# Substitutions in a minibinder against a phage tail assembly protein

The target is a phage tail assembly protein from Pseudomonadaceae.

Target sequence: MTEHSSKRWEGLSITGELQMGVYYSGLRHKTFTLRVPVAGDLVAAQELHPGAPFQMIMLEVYRRQLLSLGEIPTEAITTELLLGDLTESDLAIIADADAELEKKLAPPSAATPTGDESNTPSSATATG

Starting binder sequence: QSPVDVRKLTPEERRIYETLQRLIEFINSKPWYEHKRAEVEEALREIEEARRKLKAGGLRTPDVRKVYAALSILAPYVRHVLSRLRARDAAQ

Folding the sequences together gives this model.
């Protein structure tokens, strides 16, 4: 049973474009949408890659944050695919987008984050 | 596997590269829960300062861009580690 998960991240994502892109099915795919990271992303990445160096962990975190990468099916956006084709410059582009998203979502006057206001989306399904 | 060519770095860029190498070794030396919060906070400050300096220099060469890319991946990882340490300490 497939759910519409893109609505869950509405307003909590950013789009960007890779320089080289990732090769899949005869095309290099460059356009991506990256959602905000959540606590479970790092936990899940560390459980999947125990003892791995931070580059592998963050690659897995970014794989989880990628809502789309060109027209690559979501299930085909794997850590192996990214390891094989994502250049260092493209990783930096994703990281800059991640940082930009965090900055965009930070309250303007928040010098001290007091995590009292949770904006974590509820697990609401918005199927028509 | 294209290593950074240290001879193409300015002295300032080379010092930043050396800082990156040290911080990678630091953060990889143990799992997140064994790190001291104050040391991780300092590491993040150093990473962000290093990124600012390289960006201000215009990211002139492929070698500098490789150093910048590594810092750019390391920063959010260190930030995640720090967030978890803070949550652990607040739960104490």

Every structure and binding verdict here comes from computation rather than experiment.

## 1. Y68L

Q: Is predicted binding lost with Y68L?

A: Yes, it declines sharply. Y68, on the binder's third helix, only grazes target D96, yet with leucine no reliable bound arrangement emerges. So light a contact does not explain so large a loss. The starting design remains the reference, the best design so far.

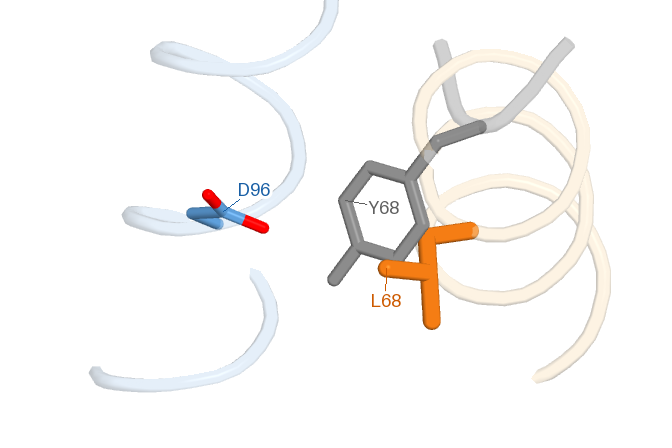
Y68L beside target D96, with the old side chain gray, the new one orange and the target residue blue. In every panel, a dashed line is a polar contact in that particular model; only those that persist from model to model count as bonds in the text.

## 2. I24M

Q: Would I24M be a step backward for this binder?

A: No, the prediction is more like standing still. On helix 1, isoleucine and methionine both rest against target F54, suggesting that either hydrophobic side chain can cover the ring. The reference keeps I24.

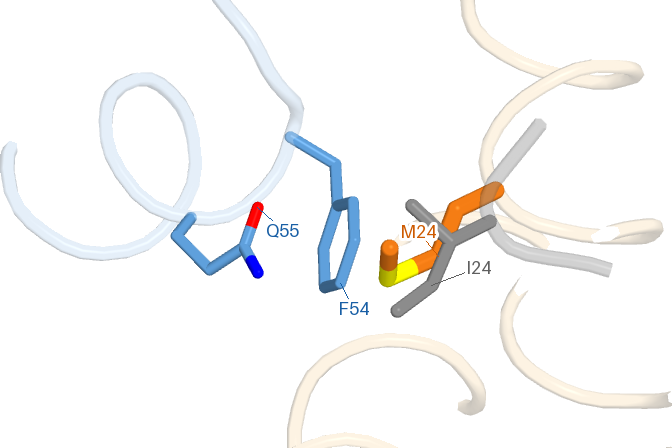
I24M with target F54 and Q55.

## 3. H80I

Q: Is the H80I design predicted to bind more tightly or more loosely than the reference?

A: More loosely. H80, on helix 3, lies against target L42 and M58, while the isoleucine design cannot be placed with confidence. Although these neighbours are nonpolar, hydrophobicity alone apparently cannot replace histidine's flat, polar ring. H80 stays.

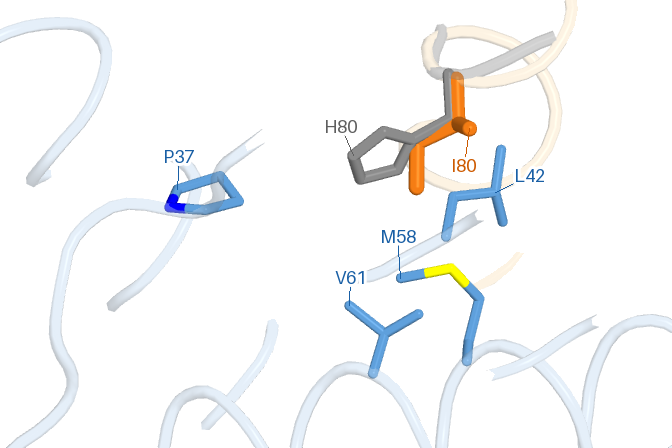
H80I laid onto the reference pose, with target P37, L42, M58 and V61.

## 4. K66I

Q: In terms of predicted binding, is K66I an improvement or a regression?

A: A large regression. K66, on helix 3, brushes target E88, and isoleucine leaves the binder's placement uncertain. A positive charge near that glutamate may matter more than the slight contact suggests. K66 is retained.

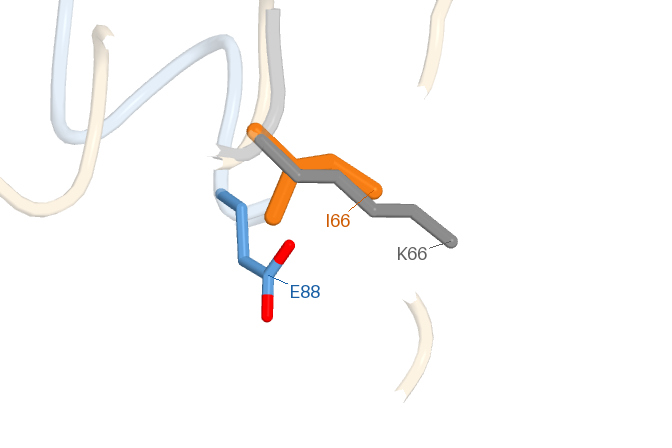
K66I overlaid on the reference pose near target E88.

## 5. Y77E

Q: If Y77E were adopted, would it be worth keeping for binding purposes?

A: No, predicted binding falls steeply. Y77, on helix 3, nestles among target L42, F54, I57 and M58. Glutamate yields no dependable complex, probably because it takes a large ring away from this hydrophobic patch and offers a charge that is costly to bury. The reference is unchanged.

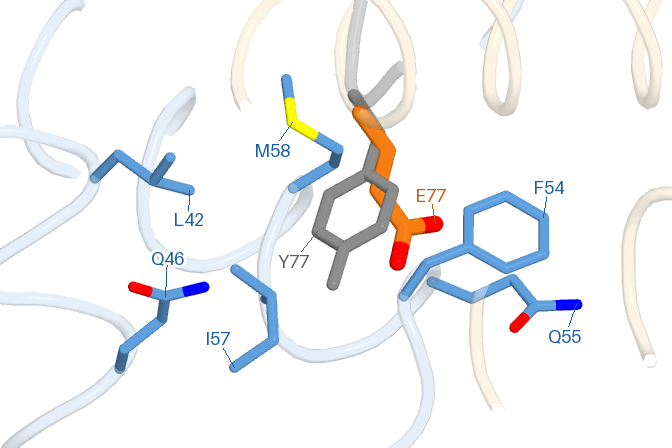
Y77E laid onto the reference pose, with target L42, Q46, F54, I57 and M58.

## 6. A75R/R84L

Q: Is predicted binding lost with A75R/R84L?

A: No, it is gained. Both positions are on helix 3. A75 has no lasting target contact, whereas R75 forms a salt bridge with target E102. R84L trades a hydrogen bond to target Q46 for nonpolar contact with target A39 and L42, and binder Y77 picks up a hydrogen bond to Q46.

Both substitutions look chemically suitable, but their contributions cannot be separated here. This design becomes the reference.

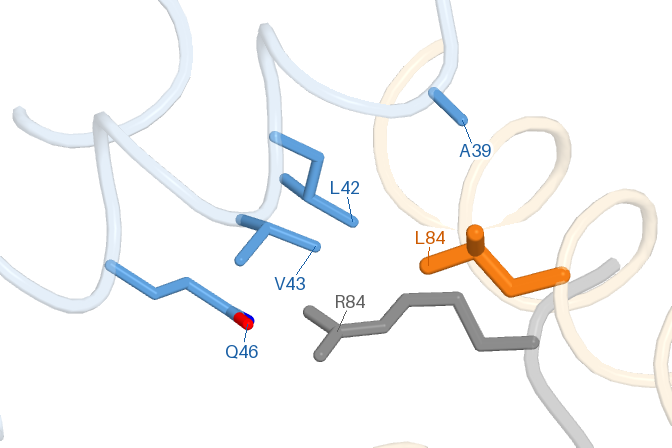
R84L with target A39, L42, V43 and Q46.

## 7. S72K

Q: Would S72K be a step backward for this binder?

A: Yes, modelled binding worsens greatly. S72, on helix 3, sits lightly against target A92 and A95, and the lysine design finds no convincing placement. The helices may approach too closely here for a long, charged side chain. S72 stays.

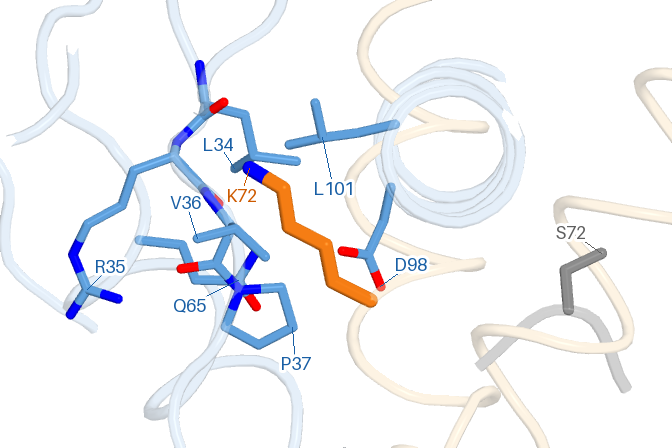
S72K superimposed on the reference pose, with target L34, R35, V36, P37, Q65, D98 and L101.

## 8. K66M/Y77V

Q: Is the K66M/Y77V design expected to bind more tightly or more loosely than the reference?

A: Far more loosely. In the reference, K66 leans on target E88, while Y77 covers the hydrophobic patch and hydrogen-bonds to target Q46. Replacing both helix 3 residues leaves no trustworthy complex, and this design alone cannot apportion the loss. Neither substitution is kept.

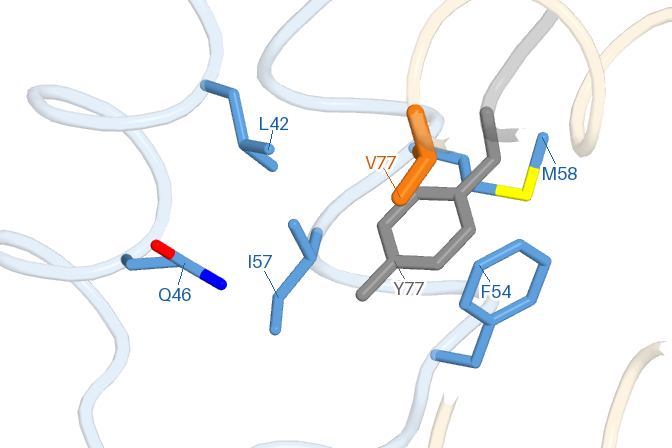
Y77V from the K66M/Y77V design, with target L42, Q46, F54, I57 and M58.

## 9. Y77H

Q: For computed binding, is Y77H an improvement or a regression?

A: A regression. Histidine still meets target F54, I57 and M58, but loses tyrosine's packing against L42 and its hydrogen bond to Q46. The smaller ring seems to lack the reach to do the whole job. Y77 remains.

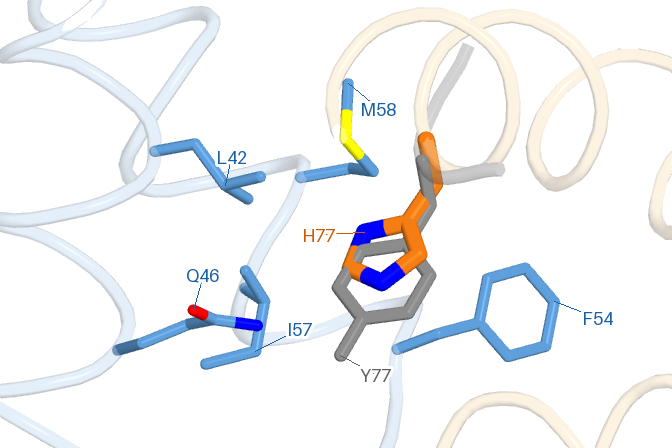
Y77H with target L42, Q46, F54, I57 and M58.

## 10. Y77V

Q: If Y77V were adopted alone, would it be worth keeping?

A: No, predicted binding drops heavily, and the binder has no well-defined position. Valine is hydrophobic but probably too short to span target L42, F54, I57 and M58, and its side chain cannot hydrogen-bond to Q46. This substitution could account for the loss in design 8 without K66M. The reference stands.

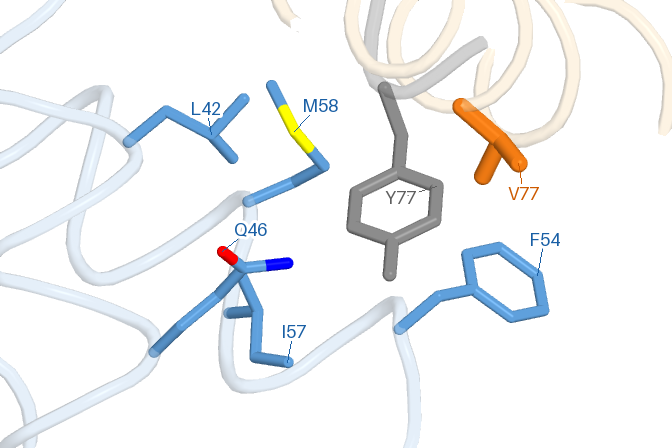
Y77V with target L42, Q46, F54, I57 and M58.

## 11. Y77E

Q: Is predicted binding lost with Y77E now that A75R/R84L is present?

A: Yes, it again declines sharply. Tyrosine's packing and its bond to target Q46 give way to an unresolved interface. Binder R75 and L84 apparently cannot compensate for a carboxylate facing the hydrophobic patch, so Y77 is retained.

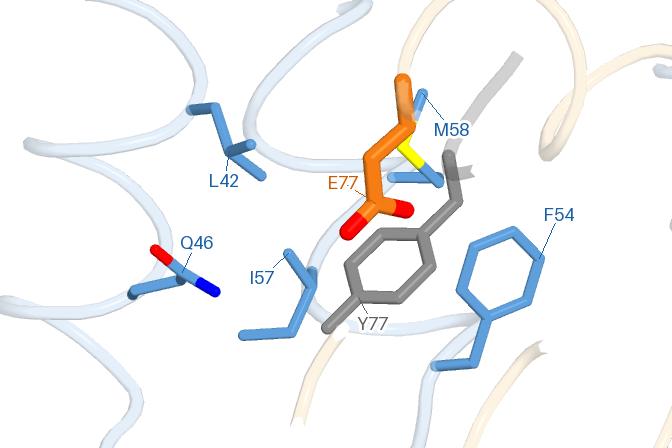
Y77E with target L42, Q46, F54, I57 and M58.

## 12. A70R

Q: Would A70R be a step backward for this binder?

A: No, it is predicted to be a large step forward. A70, on helix 3, just reaches target F54, while arginine lies along target E88 and forms a salt bridge with it. The binder also shifts, bringing its I73 against target A92. The charge pair and the new seating may both contribute. A70R joins the reference.

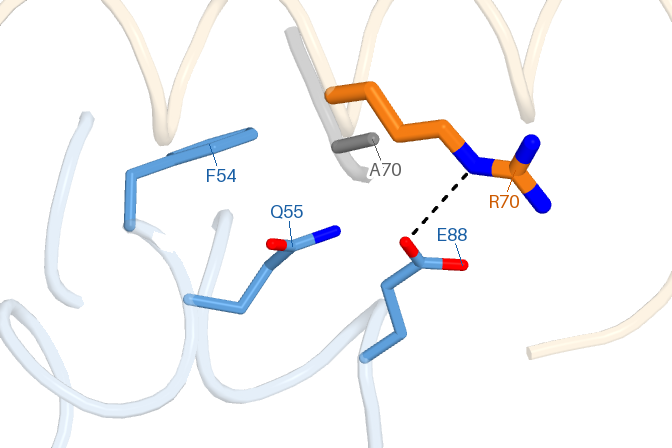
A70R with target F54, Q55 and E88.

## 13. R75G

Q: Is the R75G design modelled to bind more tightly or more loosely than the reference?

A: More loosely. In the shifted reference, R75 only skims target A99 and E102, and glycine makes no persistent contact. Binder P76 loses its packing against target M58, although binder A69 gains contact with target E88. Glycine may loosen helix 3, and it removes a positive charge near an acidic surface. R75 stays.

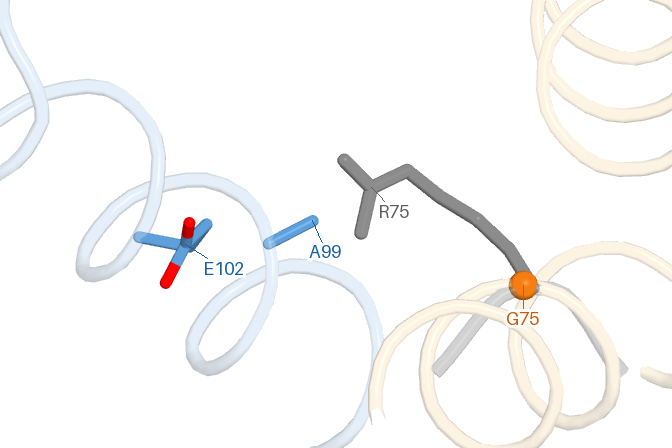
R75G with target A99 and E102.

## 14. N28Q

Q: In terms of predicted binding, is N28Q an improvement or a regression?

A: An improvement. N28, on helix 1, makes only glancing contact with target P53 and F54. Glutamine, one methylene longer, rests on P53 and hydrogen-bonds to the F54 backbone. The added reach seems to outweigh the lost packing between binder H80 and target M58. N28Q is carried forward.

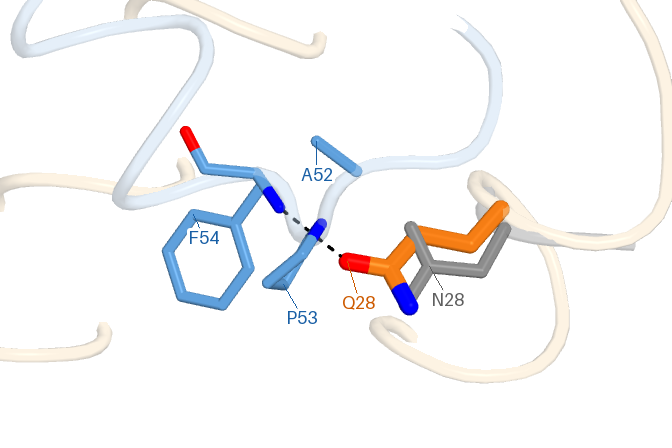
N28Q with target A52, P53 and F54.

## 15. R51P/K55S

Q: If R51P/K55S were adopted, would it be worth keeping for binding purposes?

A: No, computed binding declines. On helix 2, R51P removes a salt bridge to target D96, while position 55 has no sustained contact before or after. Binder I73 also leaves target A92, and new contacts from binder Y68, A69 and H80 do not make up the difference.

The lost charge pair and proline's disruption of a helix are plausible causes, but neither substitution is tested alone. Both are dropped.

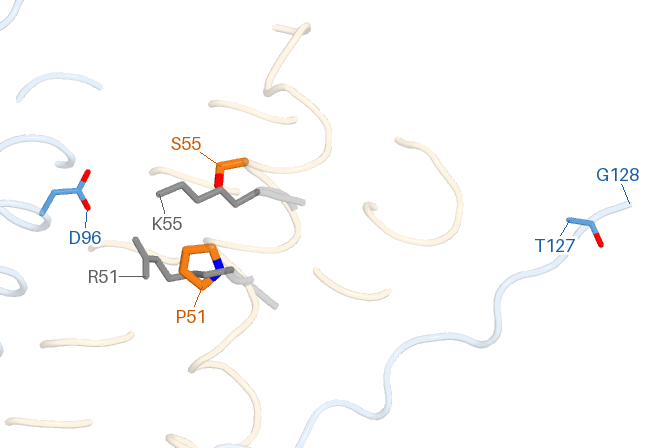
R51P/K55S with target D96, T127 and G128.

## 16. P76G

Q: Is predicted binding lost with P76G?

A: No, it is gained. P76, on helix 3, presses on target M58, whereas glycine hardly reaches M58 or Y62. Its neighbours gain packing, however: binder S72 with target A92, binder R79 with target A99, and binder H80 with target M58. Removing proline's ring and backbone constraint may let the helix settle closer. P76G enters the reference.

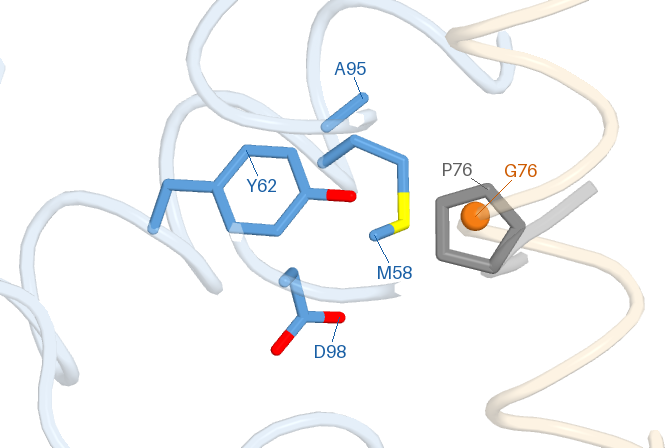
P76G with target M58, Y62, A95 and D98.

## 17. Q28H

Q: Would Q28H be a step backward for this binder?

A: No, predicted binding more or less stands still. Like glutamine, histidine lies against target F54 and hydrogen-bonds to its backbone. It adds contact with target P53, while binder I27 meets F54 and binder W32 meets target Q46. These extras bring no clear benefit, suggesting that the shared backbone bond matters more. The reference keeps Q28.

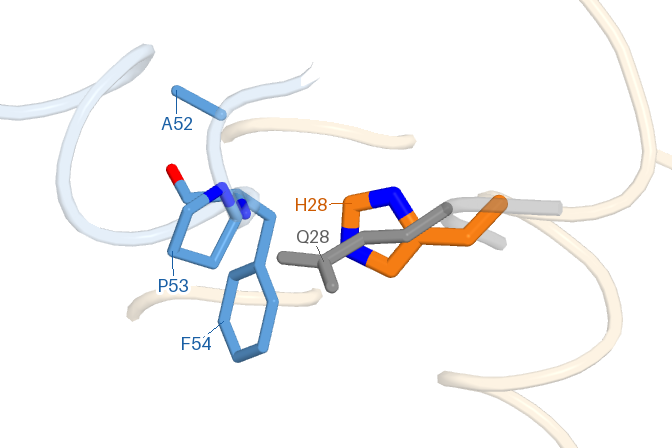
Q28H with target A52, P53 and F54.

## 18. H80L

Q: Is the H80L design predicted to bind more tightly or more loosely than the reference?

A: More loosely. H80 now sits against target P37, L42 and M58 and hydrogen-bonds to target D98. Leucine preserves that packing and adds target V61, but loses the hydrogen bond. Together with H80I, this suggests that the site prefers a side chain that is polar as well as able to pack. H80 stays.

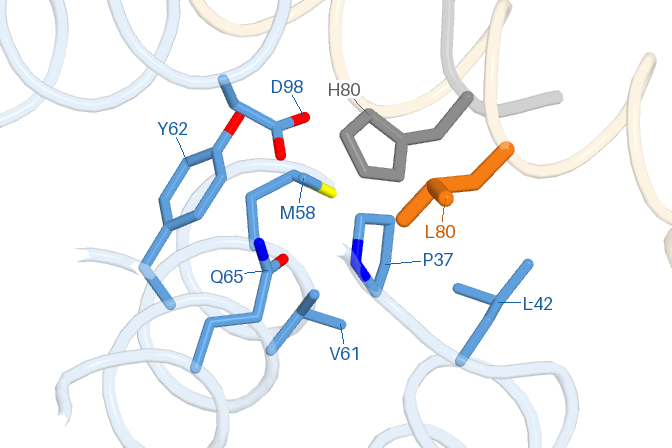
H80L with target P37, L42, M58, V61 and D98.

## 19. Q1S/R52E

Q: In terms of predicted binding, is Q1S/R52E an improvement or a regression?

A: Neither; it performs on par. In the binder's N-terminal loop, Q1 grazes target E88 and serine sits more closely against it. Position 52, on helix 2, has no stable target contact with either charge. Both sites appear peripheral, and the reference is unchanged.

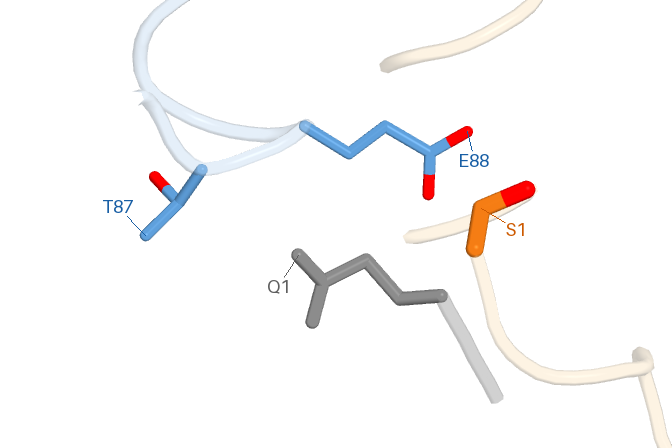
Q1S with target T87 and E88.

## The best design and what the target wants

Design 16 is the best overall. It carries N28Q/A70R/A75R/P76G/R84L and is predicted to bind far better than the start, with a confidently modelled interface.

Final binder sequence: QSPVDVRKLTPEERRIYETLQRLIEFIQSKPWYEHKRAEVEEALREIEEARRKLKAGGLRTPDVRKVYARLSILRGYVRHVLSLLRARDAAQ

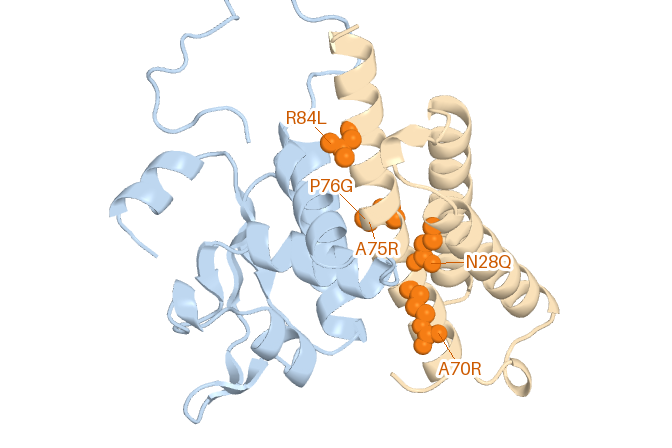
The final complex, with the target pale blue, the binder pale orange and side chains that differ from the start as orange spheres.

The predictions favor a binder whose third helix covers the hydrophobic patch around target L42, F54, I57 and M58. Binder Y77 is central, combining a large ring with a hydrogen bond to target Q46. Nonpolar I73, L74 and L84 extend the binder's coverage, and H80 both packs and bonds to target D98. On helix 1, target F54 suits isoleucine or methionine at position 24, and glutamine or histidine at position 28 to reach its backbone.

Around this core, the predictions favor positive charges facing the target's acidic helix. In the final model, binder R70 pairs with target E88, binder R51 and R75 with target D96, and binder R79 with target E102. Small residues appear to suit the close approach between helices, with serine preferred to lysine at 72 and glycine to proline at 76.

The predictions disfavor a smaller or acidic residue at binder position 77, an aliphatic one at 80, glycine at 75, and the R51P/K55S pair. They also favor keeping K66 and Y68, whose light starting contacts understate the computed cost of replacing them.